The surface this nanobody covers on small ribosomal subunit protein uS8, from the Parcubacteria group, is made mostly of loops and strands, with some helical residues alongside. It offers a mix of nonpolar side chains, exposed backbone and charged groups.

Target sequence: MTDPIADMLTRIKNAYAVKKETVSVPYSKFKYALAQVLGKEGFVMEVERKGRGVKRTIAIKLNYVEGEPAVTNFKRISKPGQRTYSGYSEISKHRRGRGMAILSTPQGLLTDKEARKNKIGGEILCEIW

Starting nanobody: QVQLQESGGGLVQPGGSLRLSCAASGRIFSDYYMSWFRQAPGKEREFVAVAGWGNDITFYADSVQGRFTVSRDDAKNTVYLQMNSLKPEDTAVYYCAILSVYAASIDDAYWGQGTQVTVSS

Every structure and outcome here comes from computational prediction, and none has been checked by experiment. Residues are numbered sequentially along each chain, not by an antibody scheme. Each mutant is made from, and compared with, the working design, meaning the best binder so far. All changes are to the binder.

## Mutant 1: Tyr102→Asp

If we introduce Tyr102→Asp, the prediction is much looser binding. In CDR3, Tyr102 rests against the target's Ile5 and Phe30; with aspartate, the binder cannot be placed with confidence. A short, charged side chain probably cannot cover that nonpolar patch.

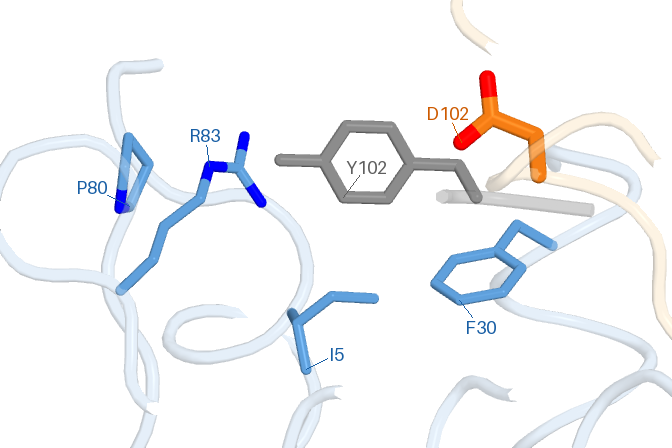
Tyr102→Asp, with the old side chain in gray, the new one in orange, and target Ile5, Phe30, Pro80 and Arg83 in blue. Throughout, dashed lines are the polar contacts of just the one model drawn; only those that persist from model to model count as bonds in the text.

## Mutant 2: Ala103→Leu

Applied to this binder, Ala103→Leu is predicted to be strongly detrimental. Ala103 in CDR3 only grazes the target's Phe30, Gly108 and Leu109, and the mutant has no reliable docked arrangement. Room for a larger side chain may be limited here.

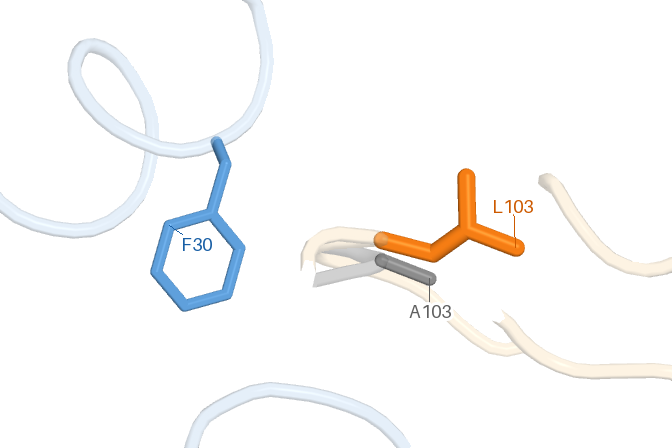
Ala103→Leu beside target Phe30.

## Mutant 3: Asp108→Leu

The Asp108→Leu change seems to hurt predicted binding. Asp108 in CDR3 forms a salt bridge with the target's Lys29, whereas leucine finds no lasting contact and the binder shifts. The charge pair likely helps hold the loop in position.

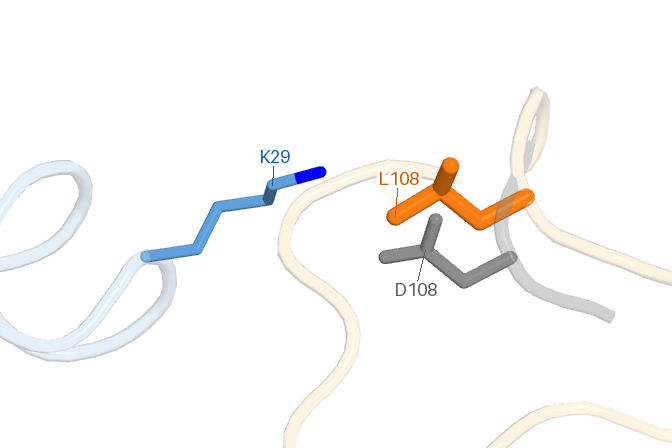
Asp108→Leu beside target Lys29.

## Mutant 4: Tyr102→Arg

Tyr102→Arg, applied to this binder, yields tighter modelled binding. Arginine gives up the target's Ile5 but stays against its Phe30 and adds a salt bridge to its Glu123. A long nonpolar stem with a charged tip apparently suits this mixed surface, despite the nearby positive charges of target Arg76 and Arg83. Arg102 enters the working design.

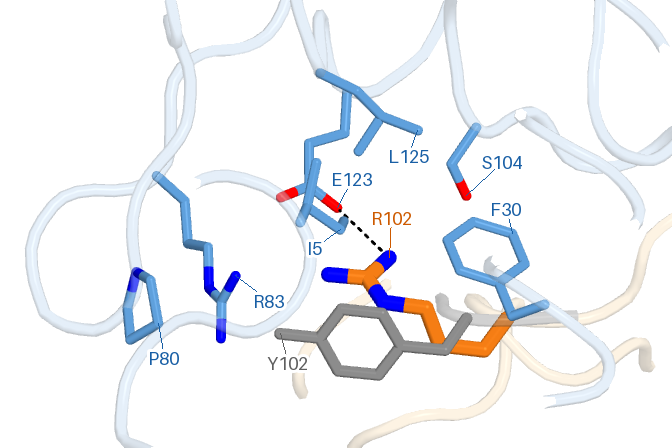
Tyr102→Arg among target Ile5, Phe30, Arg83 and Glu123.

## Mutant 5: Phe29→Ser + Tyr33→Trp

If we introduce Phe29→Ser + Tyr33→Trp in CDR1, we can expect tighter binding. Binder position 29 has no persistent target contact before or after. Like the tyrosine, Trp33 lies along target Ser104, Thr105 and Pro106 and hydrogen-bonds to Ser104. It also reaches target Gly122, and its bond to the target backbone moves from Ser104 to Thr105. The broader ring is a plausible cause, but neither change is tested alone. Both are carried forward.

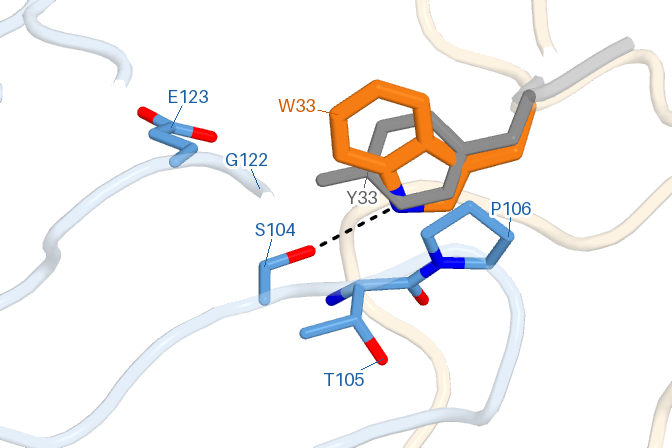
Tyr33→Trp against target Ser104, Thr105, Pro106 and Gly122.

## Mutant 6: Ala103→Trp

In this binder, Ala103→Trp is predicted to be very harmful to binding. Alanine's faint contact with target Phe30, Gly108 and Leu109 gives way to a complex too uncertain to interpret. As with leucine, crowding is the likely problem.

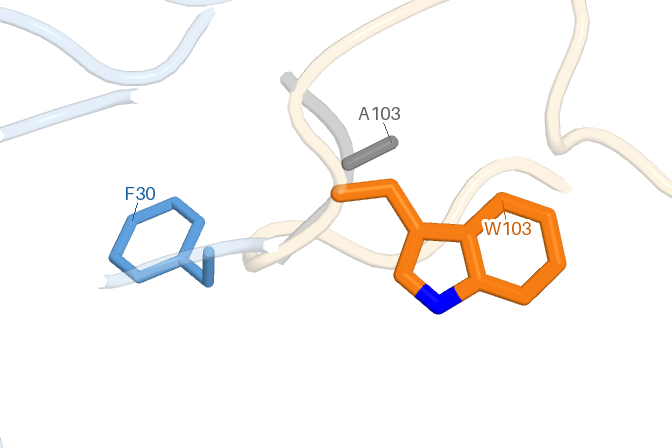
Ala103→Trp beside target Phe30.

## Mutant 7: Phe59→Tyr + Leu99→Phe

The Phe59→Tyr + Leu99→Phe pair seems to hurt computed binding badly. Phe59 in CDR2 covers target Ser86, Gly87, Gly121 and Gly122, while Leu99 in CDR3 meets target Pro106 and Gln107. The mutant has no trustworthy placement. Either the added hydroxyl or the bulkier residue at 99 could spoil a close fit, and their effects cannot be separated.

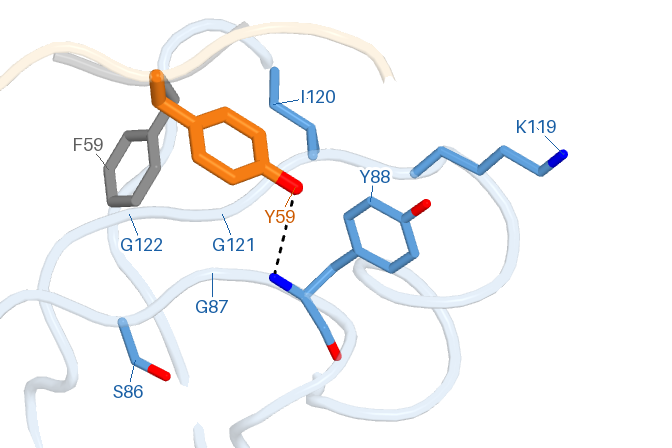
Phe59→Tyr near target Ser86, Gly87, Gly121 and Gly122.

## Mutant 8: Ser35→Gly + Val50→Asp

Ser35→Gly + Val50→Asp yields a much looser binder in the prediction. Ser35 in CDR1 skims the target's Pro106, a contact glycine loses. In CDR2, Asp50 sits against that proline as valine does, while binder Phe59 loses target Ser86 and Gly87. Pressing a carboxylate onto a nonpolar ring is probably costly, though the glycine may contribute.

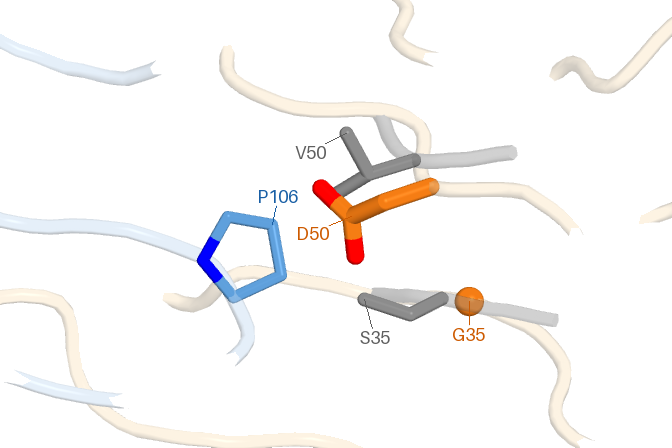
Ser35→Gly + Val50→Asp around target Pro106.

## Mutant 9: Ile57→Leu

If we introduce Ile57→Leu, predicted binding holds about steady. Ile57 in CDR2 leans on target Tyr85. Leucine keeps that contact and adds target Arg83 and Glu123, and binder Trp33 also reaches Glu123. The added contacts bring no evident benefit, so the working design keeps isoleucine.

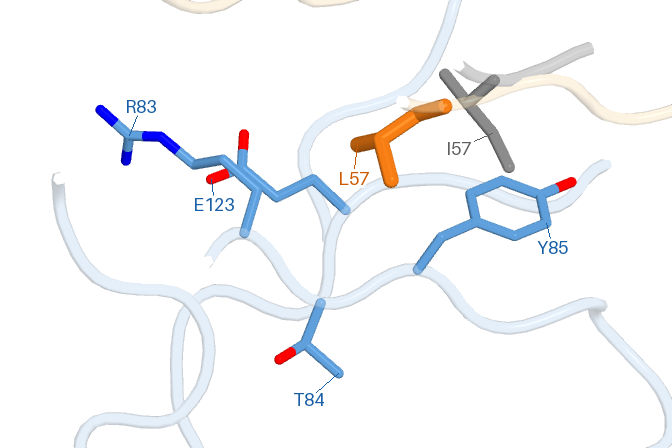
Ile57→Leu near target Arg83, Tyr85 and Glu123.

## Mutant 10: Val101→Ala

Applied to this binder, Val101→Ala is predicted to be roughly neutral. Either residue at this CDR3 position hydrogen-bonds to target Ser104 through its own backbone, which probably explains why trimming the side chain matters little. Valine stays.

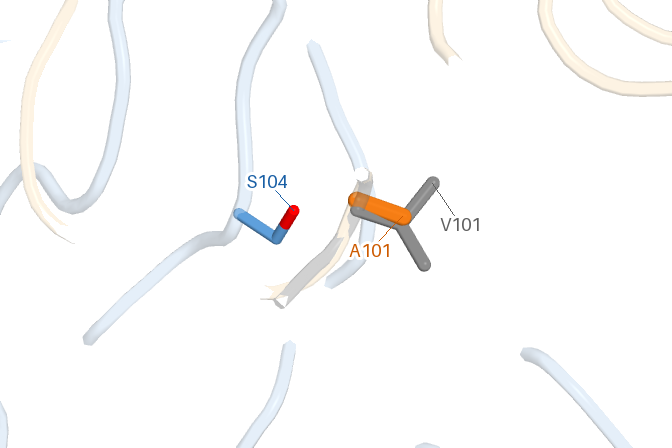
Val101→Ala beside target Ser104.

## Mutant 11: Ile57→Trp

The Ile57→Trp change seems to help modelled binding. Where isoleucine meets only target Tyr85, tryptophan also spreads over Ser86, Gly121 and Gly122. Binder Phe59 trades target Ser86 and Gly122 for Tyr88 and Ile120, and binder Trp33 gains target Glu123. Glycines leave backbone exposed, and a broad, flat ring likely covers it better than isoleucine or leucine can. Trp57 joins the working design.

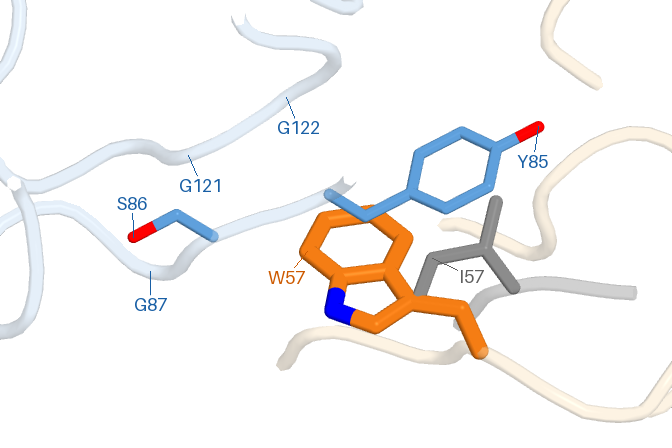
Ile57→Trp over target Tyr85, Ser86, Gly121 and Gly122.

## Mutant 12: Trp33→Tyr + Trp57→Asn

Trp33→Tyr + Trp57→Asn, applied to this binder, yields far weaker predicted binding. Tyr33 still hydrogen-bonds to target Ser104 but loses Gly122 and Glu123, and its backbone partner reverts from Thr105 to Ser104. Asn57 retains only target Tyr85. Both smaller residues withdraw from the target's glycine-rich patch, which may explain the loss, though the share of each is unknown.

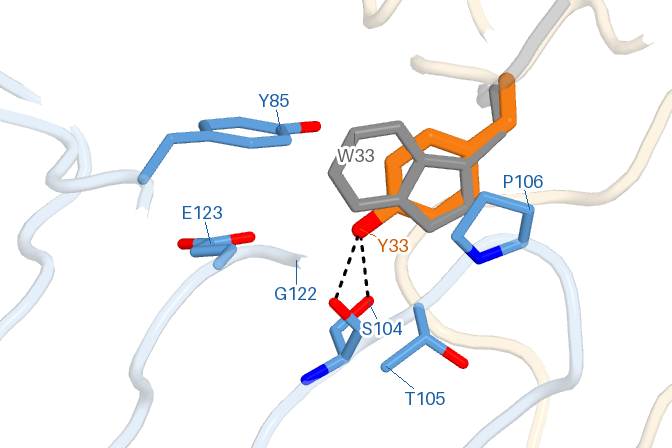
Trp33→Tyr near target Tyr85, Ser104, Thr105, Gly122 and Glu123.

## Mutant 13: Val101→Tyr + Ala103→Leu

If we introduce Val101→Tyr + Ala103→Leu, the computed result is looser binding. Tyr101 keeps the backbone bond to target Ser104 and meets target Arg83, which binder Trp53 no longer touches. Leu103, like alanine, only brushes target Phe30, Gly108 and Leu109, so it can be accommodated here but gains nothing. Mutant 2 makes leucine a suspect, although these contacts do not settle the cause.

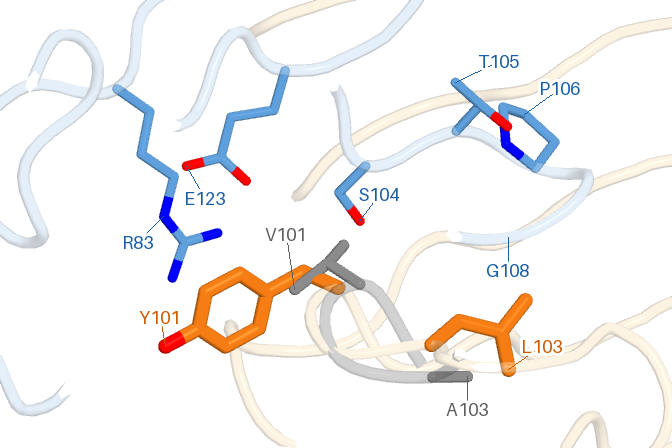
Val101→Tyr + Ala103→Leu near target Arg83, Ser104 and Gly108.

## Mutant 14: Phe59→Val

Applied to the working design, Phe59→Val is predicted to be severely detrimental. The phenyl ring lies across target Gly87, Tyr88, Ile120 and Gly121, while valine holds no stable contact. Nonpolar character alone appears insufficient without the ring's reach.

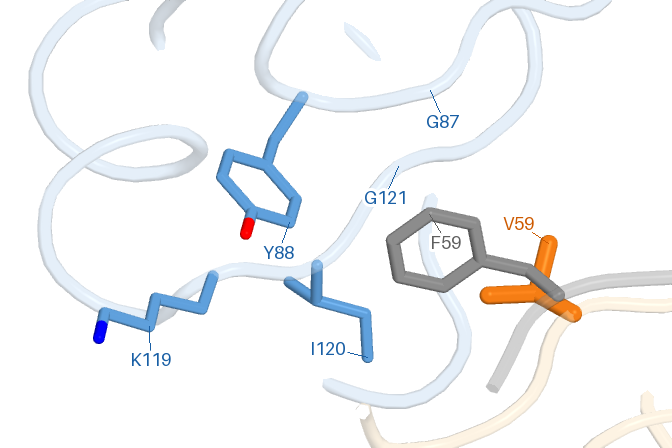
Phe59→Val near target Gly87, Tyr88, Ile120 and Gly121.

## Mutant 15: Val50→Ile + Arg102→Tyr

The Val50→Ile + Arg102→Tyr pair seems to lower predicted affinity. Binder position 50 stays on target Pro106. Tyr102 keeps target Phe30 and regains Ile5 but forfeits the Glu123 salt bridge. Elsewhere, target Arg83 loses binder Trp53 and bonds to the backbone of binder Ser30, and binder Phe37 meets target Pro106. Mutant 4 points to the missing arginine as the cause, leaving isoleucine's own effect unknown.

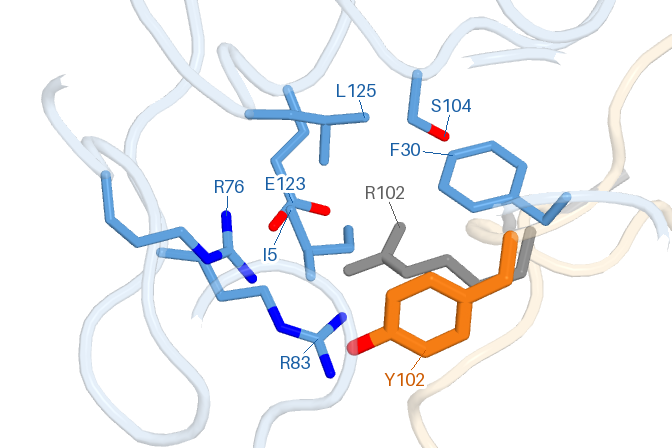
Arg102→Tyr among target Ile5, Phe30, Arg83 and Glu123.

## Mutant 16: Phe59→Leu + Leu99→Tyr

Phe59→Leu + Leu99→Tyr yields a much looser modelled complex. Leu59 holds target Ile120 and Gly121 but releases Gly87 and Tyr88. Tyr99 keeps target Pro106, leaves Gln107 and settles against Thr105, bonding to its backbone. Meanwhile, binder Trp33 loses its hydrogen bonds to target Ser104 and Thr105, binder Trp53 leaves target Arg83, and binder Phe37 gains target Pro106. Reduced coverage at 59 and competition between Tyr99 and Trp33 could both contribute.

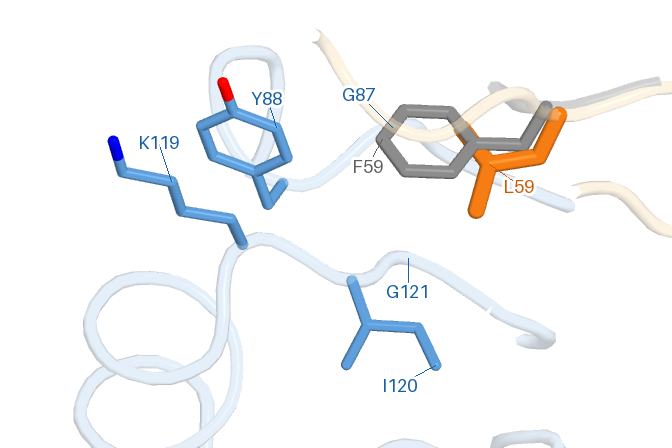
Phe59→Leu near target Gly87, Tyr88, Ile120 and Gly121.

## Mutant 17: Leu99→Asp

If we introduce Leu99→Asp, we can expect far looser binding. Leucine nestles against target Pro106 and Gln107, whereas aspartate scarcely reaches the proline. Binder Trp33 also loses its hydrogen bond to target Ser104 and its contact with Gly122 and Glu123. Leucine's size and nonpolar surface seem both to suit the proline and to support Trp33.

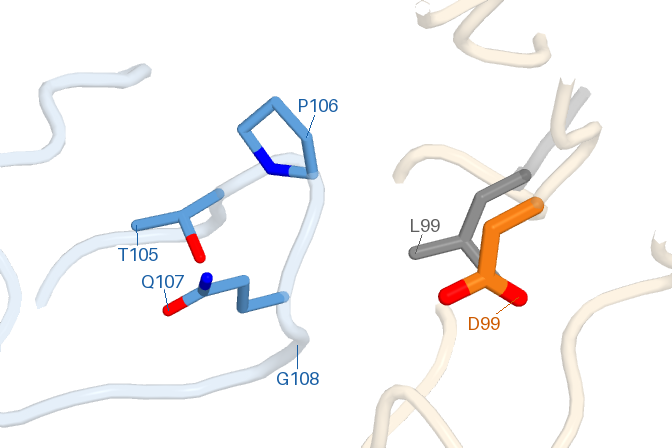
Leu99→Asp beside target Thr105, Pro106, Gln107 and Gly108.

## Mutant 18: Trp57→Ile + Arg102→Tyr

Applied to this binder, Trp57→Ile + Arg102→Tyr is predicted to weaken binding greatly. Ile57 touches only target Tyr85, and Tyr102 keeps target Phe30 without the Glu123 salt bridge. Binder Phe59 slips from target Tyr88 and Ile120 back to Ser86, while binder Asp62 comes to rest against Tyr88. Each change undoes an individually favorable one, so both probably contribute.

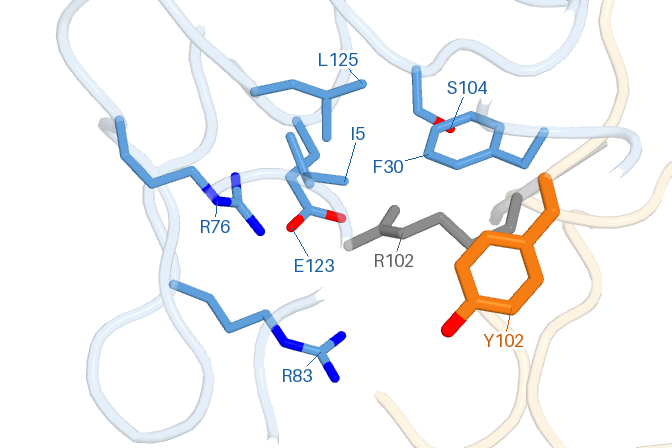
Arg102→Tyr near target Phe30, Arg76, Arg83 and Glu123.

## The final design

The best design is mutant 11, which carries Phe29→Ser + Tyr33→Trp + Ile57→Trp + Tyr102→Arg. It is predicted to bind far better than the starting nanobody, and its interface is modelled with confidence.

Final sequence: QVQLQESGGGLVQPGGSLRLSCAASGRISSDYWMSWFRQAPGKEREFVAVAGWGNDWTFYADSVQGRFTVSRDDAKNTVYLQMNSLKPEDTAVYYCAILSVRAASIDDAYWGQGTQVTVSS

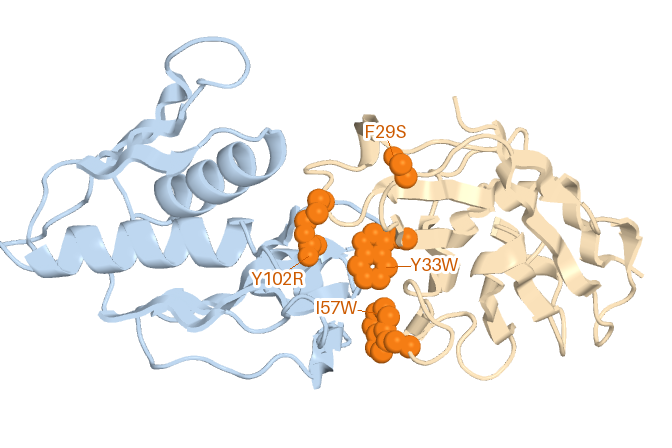
The whole final complex, with the target in pale blue, the binder in pale orange and the side chains that differ from the start as orange spheres.

## What this target wants

The predictions favor broad aromatic side chains over the target's Tyr85 to Tyr88 and Ile120 to Gly122 stretches. The clearest evidence is for binder Trp57 and Phe59, where smaller aliphatic residues fare worse. Binder Trp33 links this patch to target Ser104 and Thr105, although it is only tested alongside other changes.

Around target Pro106, the favored design keeps nonpolar residues: binder Leu99, Val50 and the untested Phe47. Charge is favored where it has a partner, with binder Arg102 reaching target Glu123 while lying against Phe30, and binder Asp108 pairing with target Lys29. The backbones of binder Val101, Ala104 and Ile106 hydrogen-bond to target Ser104, Leu109 and Gln107 respectively, and alanine serves about as well as valine at 101.

In the binder, the predictions argue against aspartate at 99 or 102, bulky residues at 103, losing the acid at 108, and shrinking the rings at 57 or 59. Aspartate at 50 and aromatic residues at 99 also look unfavorable, though that evidence comes only from paired changes.